# Binding the loops of a Methanomicrobiales 3'-5' exonuclease

A tryptophan stands out on one loop of this target, a 3'-5' exonuclease from Methanomicrobiales, close to an arginine and a lysine. Another loop presents a leucine and a cysteine, and a 63-residue minibinder lays two helices across the site. All structures and binding effects described here are computed predictions, not measurements.

Target sequence: MHLVFDTETTGLCRGRLVQIAWLLCDDDGQTVRRECFIVRPDGFAIPPDAVRIHGITTDRAIFSGIPLRAALEAFRQAAAESGTVVAHNLAFDSGVVAAECTRCGVANPLAGMPSFCTMEASVGVCGLRRPGGLKWPTLTELHRTLFGSVYSGAHDAGNDAAACARCFFELRRRGVI

Starting binder: MRRELLEKILDIIKQIKWGMRELREYMEEVRGSDDDETRGMIDFMKYFIEEAIYELEELIAEL

Computed backbone of the complex, before any changes:
């Protein structure tokens, strides 16, 4: 099983988890299970800057969110069923999860897990140039490169995780990875 | 529509301002630390800002 996930947060650095979503996929790219949770803030507000990106207000997260520990436990169970973890810009999203696990005093479920970053793996196939060389593609840019179109609803963890999964399996199908 | 394009431009400008504020505050907090984690975070935030500027330039070209 492959665990493909994405997060939305309160900031670019040291951000708190606001939304986490994942797909459990078999080796054929079929989604076996998907989950998407808004995480209830515990003693903080979601800054307007972050809300402008992902659309999740503090009031929405309080009303619709589940406790952080519950989200992390559900994620831990999915990780335990998986042999690899996948994300677009994995270092960012795994870092958010690791920090939240530390705050809760629980083990990081991704520790020691084989991993794959669609951002780093797709620099060459995307071939996008900036001064100084090739750039790290956004998930939207990668999706356009692979499928000829953008995907809907960027900056929602569920939509982003699903797009990441499509990209991951297409990269595998092409033998890029 | 032209109004939708202008709204997108304004949103990108807000993202650039946010990225610059986050970077400035982080650099003040770490005050010249030179470890790999600090450099990685600074590089990430610079990259975020640079990509937003590129997107802004593309949107302006559509005006």
């Amino acid at each position: 099983m492959h665990l493909v996930f994405d997060t939305e947060t309160t900031g670019l650095c040291r951000g708190r988890l606001v939304q986490i979503a994942w797909l459990l996929c078999d080796d054929d790219g079929q989604t076996v299970r998907r989950e998407c949770f808004i995480v209830r803030p515990d003693g903080f507000a979601i800054p307007p800057d972050a809300v402008r990106i992902h659309g999740i207000t503090t009031d929405r997260a309080i009303f619709s969110g589940i406790p952080l520990r519950a989200a992390l436990e559900a994620f831990r169970q999915a990780a335990a069923e998986s042999g690899t973890v996948v994300a677009h810009n994995l270092a960012f999203d795994s870092g958010v999860v690791a920090a939240e696990c530390t705050r809760c005093g629980v083990a990081n479920p991704l520790a020691g897990m084989p991993s794959f970053c669609t951002m780093e793996a797709s620099v060459g196939v995307c071939g996008l140039r900036r001064p100084g060389g090739l750039k790290w593609p956004t998930l939207t840019e990668l999706h356009r490169t692979l499928f000829g179109s953008v995907y809907s609803g960027a900056h929602d963890a569920g939509n982003d995780a699903a797009a990441c999964a499509r990209c991951f399996f297409e990269l595998r199908r092409r033998g890029v990875i | 529509m032209r109004r939708e394009l202008l709204e997108k431009i304004l949103d990108i400008i807000k993202q650039i301002k946010w990225g610059m504020r986050e970077l400035r505050e982080y650099m003040e907090e770490v005050r010249g630390s030179d470890d790999d984690e600090t450099r990685g975070m600074i590089d990430f935030m610079k990259y975020f800002i640079e990509e937003a500027i590129y997107e802004l330039e593309e949107l302006i070209a559509e005006l």

Each variant is built on the running best and compared with it. Replacements are always in the binder.

## The leucine loop and its neighbors

Q: Is the binder predicted to be worse with arginine in place of Gly40?

A: No, it is predicted to bind better. Gly40, on helix 2, has no steady contact, whereas arginine reaches the target's Ala91. The longer side chain probably puts an unused position to work. Arg40 joins the running best.

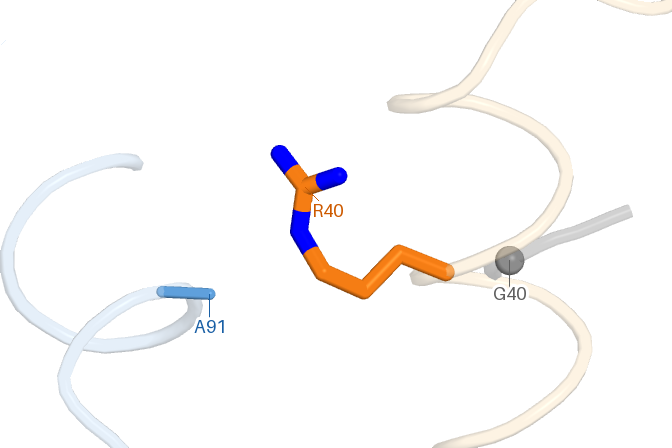
Arginine in place of Gly40 beside target Ala91, with the old residue gray, the new one orange and target residues blue. In every panel, a dashed line is a polar contact in that particular model; a bond that most other predictions lack is treated as absent in the text.

Q: Do alanine in place of Glu22 and tyrosine in place of Phe48 make the binder stickier?

A: No, it is modelled as less sticky. Both positions still touch target Leu12, but alanine cannot make Glu22's hydrogen bond to that residue's backbone, and binder Met45 loses Leu12. Either the missing bond or tyrosine's polar hydroxyl beside a greasy leucine could be responsible.

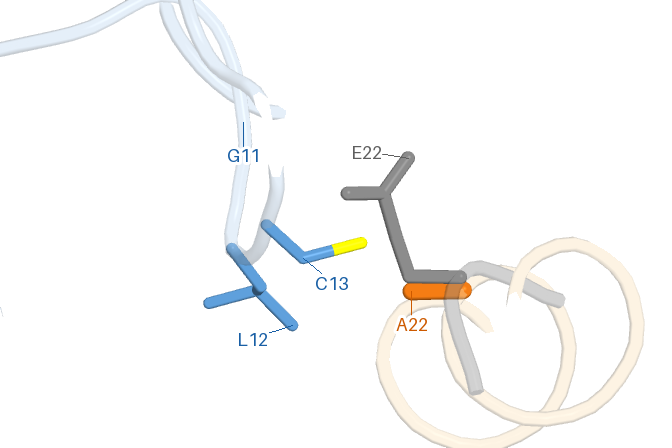
Alanine in place of Glu22, with target Gly11, Leu12 and Cys13.

Q: Is the variant with glutamine in place of Tyr26 and tryptophan in place of Phe48 a stronger binder?

A: No, it is predicted to be far weaker, and no reliable bound structure emerges. The original rings rest on target Cys13 and Leu12, respectively. Glutamine gives up an aromatic surface and tryptophan may be too bulky, but their effects cannot be separated.

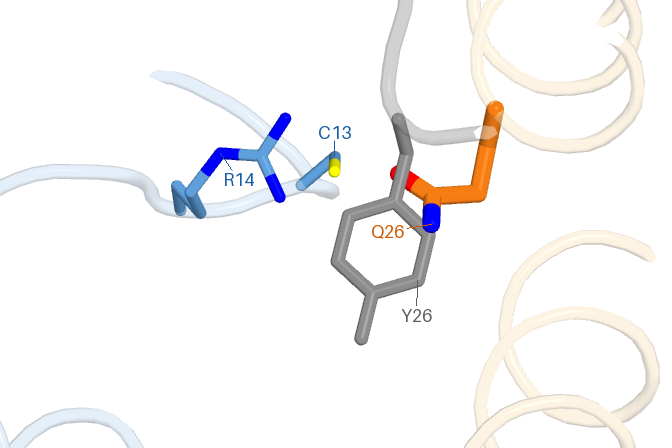
Glutamine in place of Tyr26, with target Cys13 and Arg14.

## Charged edges and the hydrophobic center

Q: Would glutamate in place of Tyr54 strengthen the binder's grip?

A: No, the computed grip weakens. Tyrosine lies against target Arg130; glutamate instead forms a salt bridge with target Lys135 and comes near target Glu141. Lost packing and repulsion may outweigh the new bridge, especially with the binder's acidic Glu51 one turn away.

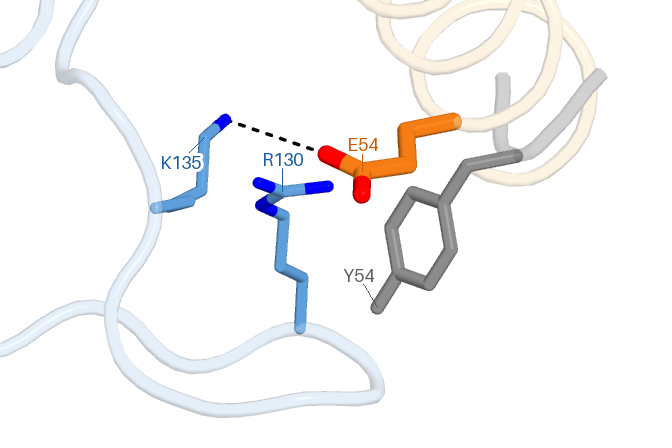
Glutamate in place of Tyr54, with target Arg130 and Lys135.

Q: Would ordering tryptophan in place of Glu22 give me a better binder?

A: No, expect a much worse one, whose placement on the target is uncertain. Glu22 both touches target Leu12 and hydrogen-bonds to its backbone. A large ring probably fits poorly there and cannot accept that bond.

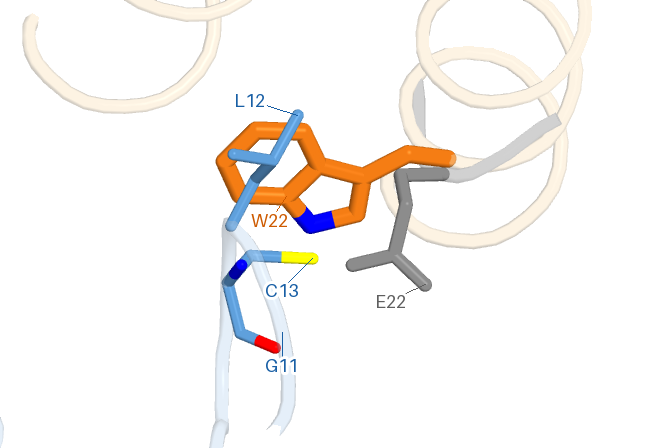
Tryptophan in place of Glu22, laid onto the earlier design's pose beside target Gly11, Leu12 and Cys13.

Q: Is the binder worse with glutamine in place of Phe44 and threonine in place of Phe48?

A: Yes, it is predicted to bind far worse. Both phenylalanines cover target Leu12, and Phe44 also meets target Phe92. In the variant the binder shifts: Gln44 hydrogen-bonds to the backbone of target Ala91, Thr48 touches target Leu12 and Cys13, and binder Trp18 leaves target Asp49 and Ala50. Smaller polar groups seem a poor substitute for this hydrophobic cover.

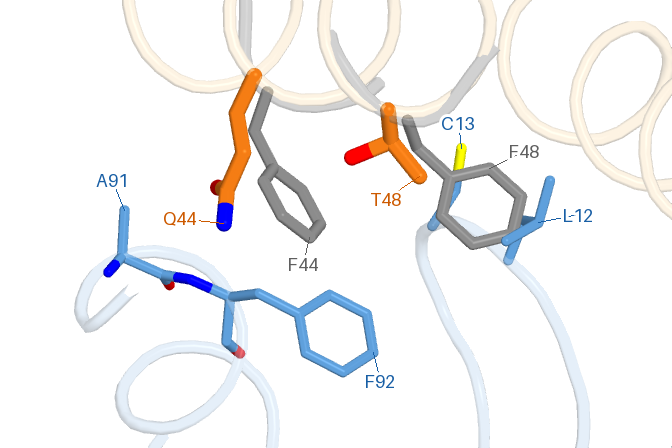
Glutamine and threonine in place of Phe44 and Phe48, with the old binder laid onto the new pose beside target Leu12, Cys13, Ala91 and Phe92.

Q: Do lysine in place of Glu29 and proline in place of Tyr54 make it stickier?

A: No, less sticky, by prediction. Glu29's salt bridge to target Arg14 and Tyr54's contact with target Arg130 disappear, and neither new residue finds a steady partner. Binder Tyr47 also loses its hydrogen bond to the backbone of target Trp136. Reversing a paired charge and putting proline in a helix are both plausible costs.

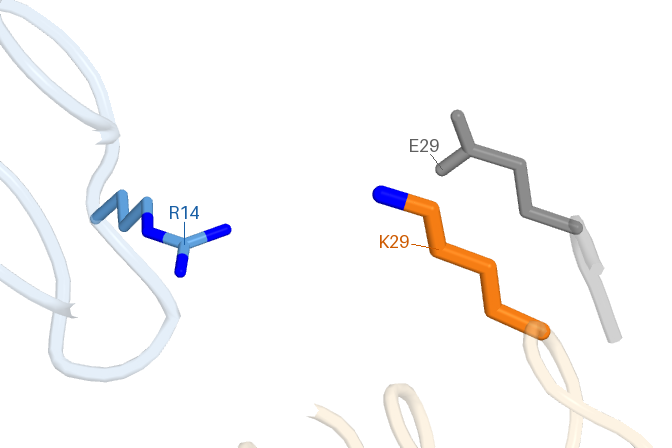
Lysine in place of Glu29, with target Arg14.

Q: Is the variant with isoleucine in place of Arg21 and tyrosine in place of Phe44 stronger?

A: No, it is computed to be much weaker, with no dependable binding position. Isoleucine cannot reproduce Arg21's salt bridge to target Asp49, and tyrosine adds a hydroxyl to the ring that meets target Leu12 and Phe92. Either might matter.

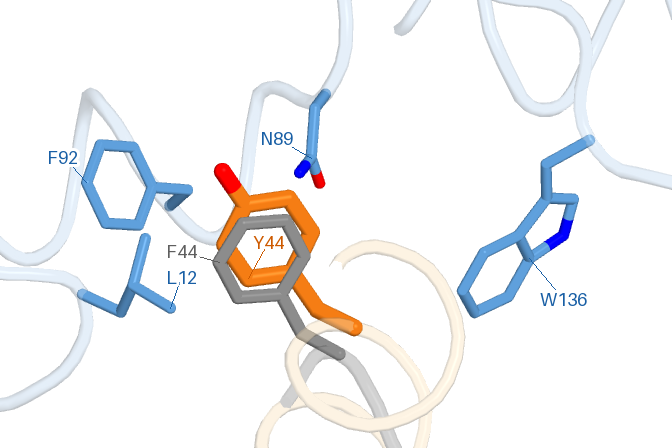
Tyrosine in place of Phe44, with target Leu12, Asn89, Phe92 and Trp136.

Q: Would lysine in place of Ala52 and glutamate in place of Tyr54 strengthen the grip?

A: No, the modelled grip is weaker. Ala52 has no steady contact, and lysine only grazes target Ile53 and His155. Glu54 gives up the packing on target Arg130 and sits near target Glu141 without a salt bridge, apparently gaining little in return.

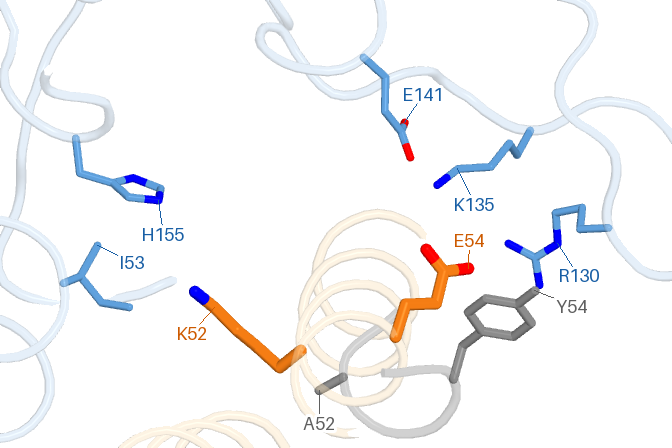
Lysine in place of Ala52 and glutamate in place of Tyr54, with target Ile53, Arg130, Lys135, Glu141 and His155.

Q: Would ordering arginine in place of Trp18 and phenylalanine in place of Arg40 give me a better binder?

A: No, a far worse one is predicted. Trp18 spans target Gly11, Leu12, Asp49 and Ala50. Arg18 trades most of that coverage for a hydrogen bond to the backbone of target Thr10 and a salt bridge to target Asp49, while binder Arg21 loses its own bridge to that aspartate. Phe40 still touches target Ala91, so the lost tryptophan is the likelier cause, though it is not tested alone.

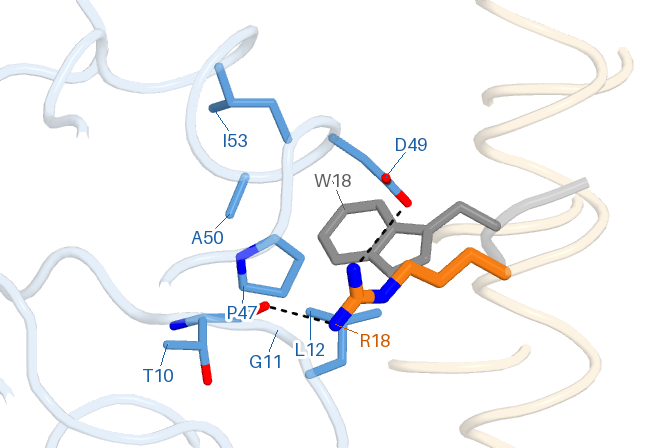
Arginine in place of Trp18, with target Thr10, Gly11, Leu12, Pro47, Asp49, Ala50 and Ile53.

## The Trp136 loop

Q: Is the binder worse with glutamine in place of Asp43 and histidine in place of Glu51?

A: Yes, it is predicted to bind worse. Gln43 rests on target Trp136, which aspartate only brushes. His51 touches target Thr138 but gives up Glu51's salt bridges to target Arg130 and Lys135, and binder Tyr54 loses Arg130 too. The new contacts may not compensate for that loosened edge.

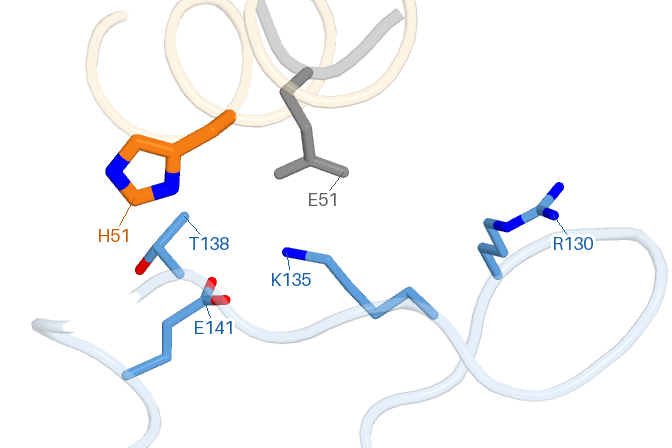
Histidine in place of Glu51, with target Arg130, Lys135, Thr138 and Glu141.

Q: Do tryptophan in place of Tyr47 and threonine in place of Glu51 make it stickier?

A: Yes, it is modelled as stickier. Trp47 retains tyrosine's packing and backbone hydrogen bond with target Trp136, and extends to target Thr138. Thr51 makes only glancing contact with target Lys135 and Thr138, sacrificing the salt bridges but removing an acid near target Glu141. Broader packing and less repulsion may both help. The pair is carried forward.

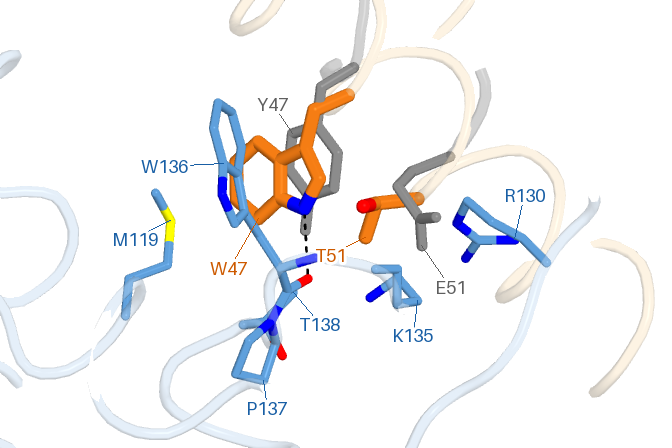
Tryptophan in place of Tyr47 and threonine in place of Glu51, with target Met119, Arg130, Lys135, Trp136, Pro137 and Thr138.

Q: Is the variant with glutamate in place of Tyr54 and glutamine in place of Glu62 stronger?

A: Yes, it is predicted to be stronger. Glu54 exchanges tyrosine's packing for salt bridges to both target Arg130 and Lys135, though it is still near target Glu141. Binder Glu50 and Thr51 gain contacts with Arg130, and binder Arg40 hydrogen-bonds to target Asn89. Position 62 has no steady contact before or after.

Glu54 fares worse in the earlier variants containing Glu51, so it may now be filling the role that acid has vacated. This is an inference, since Trp47 and Gln62 also differ. Both replacements enter the running best.

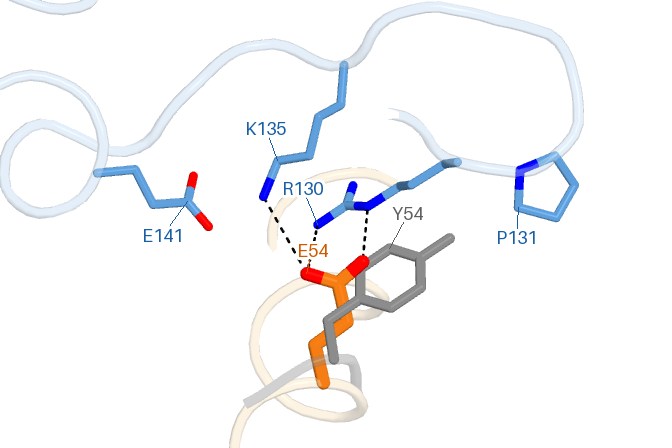
Glutamate in place of Tyr54, with target Arg130, Pro131, Lys135 and Glu141.

## Around Arg14 and Arg130

Q: Would aspartate in place of Glu29 and asparagine in place of Glu50 strengthen the grip?

A: No, predicted binding stays roughly where it is. The shorter Asp29 preserves the salt bridge to target Arg14. Asn50 loses its bridge to target Arg130 but still touches it, and binder Glu54 may supply enough charge there. Neither is kept.

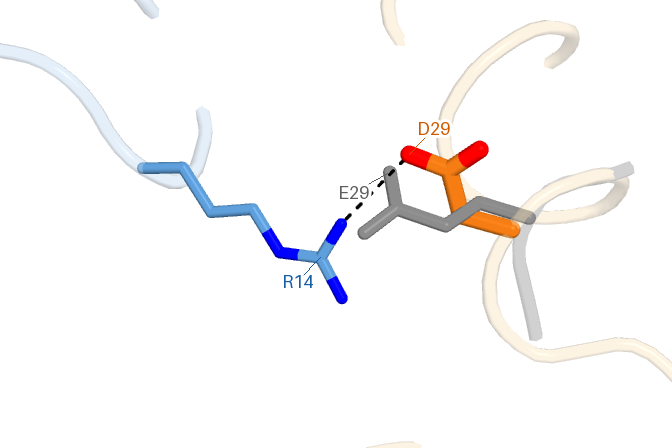
Aspartate in place of Glu29, with target Arg14.

Q: Would ordering arginine in place of Tyr26 give me a better binder?

A: No, expect a much worse one. Arginine still touches target Cys13, as tyrosine does, but brings positive charge close to target Arg14, and binder Glu29 stops packing against that residue. Repulsion and the loss of the ring are likely contributors.

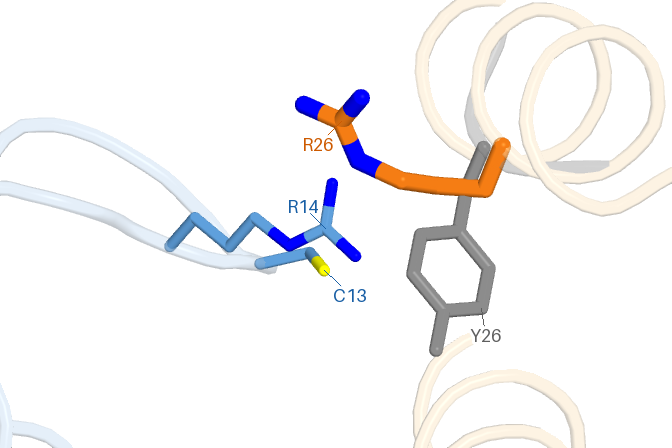
Arginine in place of Tyr26, with target Cys13 and Arg14.

Q: Is the binder worse with leucine in place of Glu50 and aspartate in place of Glu54?

A: No, it is computed to bind about the same. Leu50 loses the salt bridge to target Arg130 but keeps the packing and hydrogen-bonds to it through its own backbone. Asp54 still pairs with Arg130, while moving clear of both target Lys135 and Glu141. Gains and losses may cancel, and the running best stands.

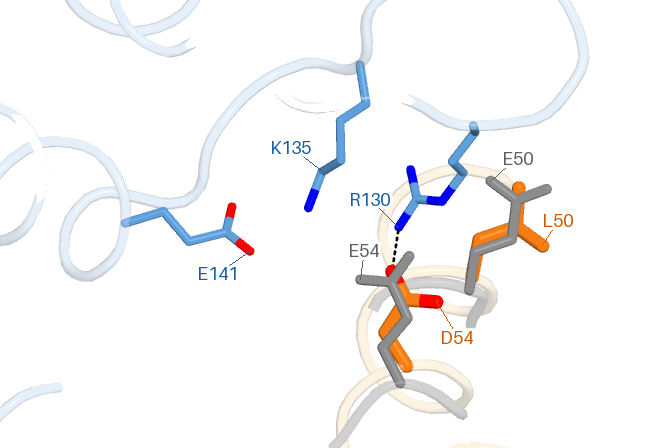
Leucine in place of Glu50 and aspartate in place of Glu54, with target Arg130, Lys135 and Glu141.

## The helix from Asp49 to Ile53

Q: Does isoleucine in place of Gln15 make the binder stickier?

A: No, it is modelled as about equally sticky. Gln15 touches target Ile53, and isoleucine adds target Arg52. The extra contact brings no clear benefit, so glutamine stays.

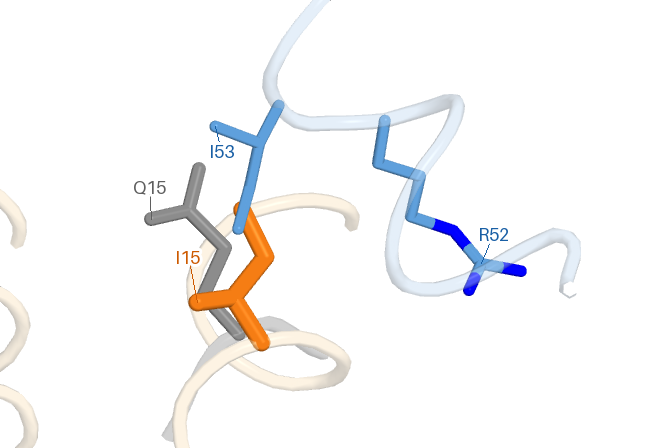
Isoleucine in place of Gln15, with target Arg52 and Ile53.

Q: Is the variant with tyrosine in place of Arg21 and leucine in place of Phe48 stronger?

A: No, it is predicted to be far weaker. Tyr21 forfeits the salt bridge to target Asp49 and finds no steady contact. Leu48 keeps target Leu12 but misses target Ile53, which phenylalanine reaches, and binder Trp18 loses Leu12. The lost bridge and thinner hydrophobic packing could each contribute.

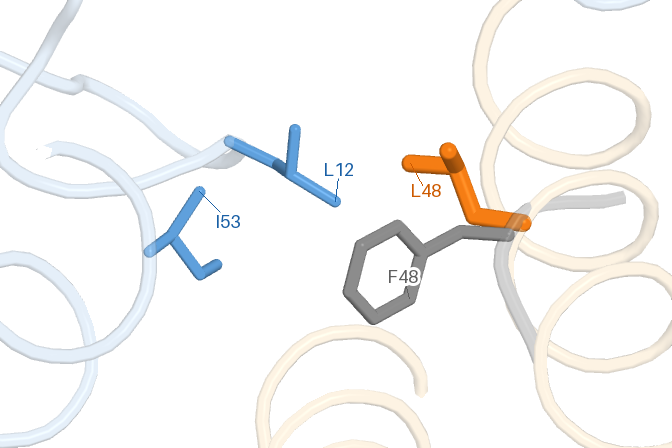
Leucine in place of Phe48, with target Leu12 and Ile53.

Q: Would asparagine in place of Asp11 strengthen the grip?

A: No, the computed grip is essentially unchanged. Both residues only skim target Arg52, which probably explains why the charge matters little. Asp11 is retained.

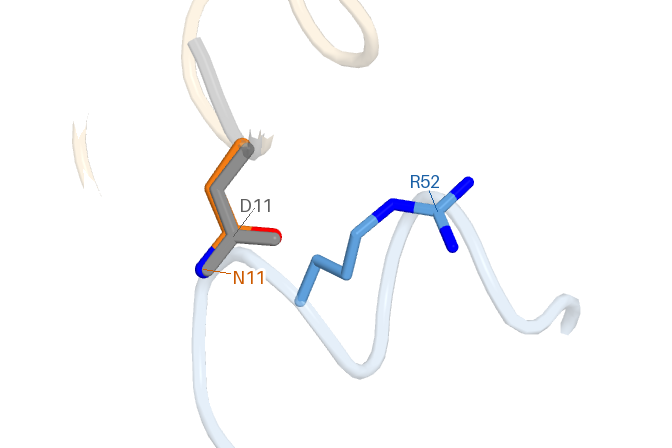
Asparagine in place of Asp11, with target Arg52.

## What this target wants from a binder

The best design overall carries Arg40, Trp47, Thr51, Glu54 and Gln62. It is predicted to bind far better than the starting binder, and its interface is modelled with confidence.

Final binder: MRRELLEKILDIIKQIKWGMRELREYMEEVRGSDDDETRRMIDFMKWFIETAIEELEELIAQL

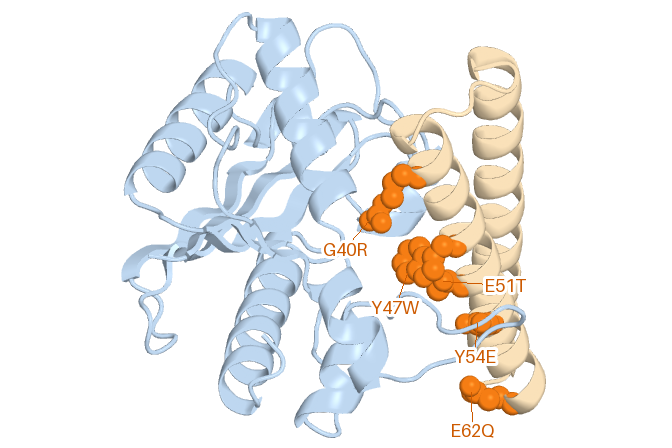
The final complex, with the target pale blue, the binder pale orange and side chains that differ from the start as orange spheres.

The predictions favor a hydrophobic center around target Leu12 and Cys13, supplied by binder Trp18, Tyr26, Met41, Phe44, Met45 and Phe48, with binder Glu22 hydrogen-bonding to the loop's backbone. Every variant that alters these rings or Glu22 fares worse, although only positions 22 and 26 are changed alone.

Around that center, they favor complementary charges: binder Arg21 against target Asp49, an acid at 29 against target Arg14, and binder Arg40 reaching target Asn89 and Glu120. Along the target's Trp136 loop, they favor tryptophan at 47 together with threonine at 51 and, in that setting, an acid at 54 facing target Arg130. Binder positions 11, 15 and 50 appear more tolerant.

The predictions argue against a bulky ring at 22, positive charge facing target Arg14, acids at both 51 and 54, and trading the central aromatic packing for polar contacts.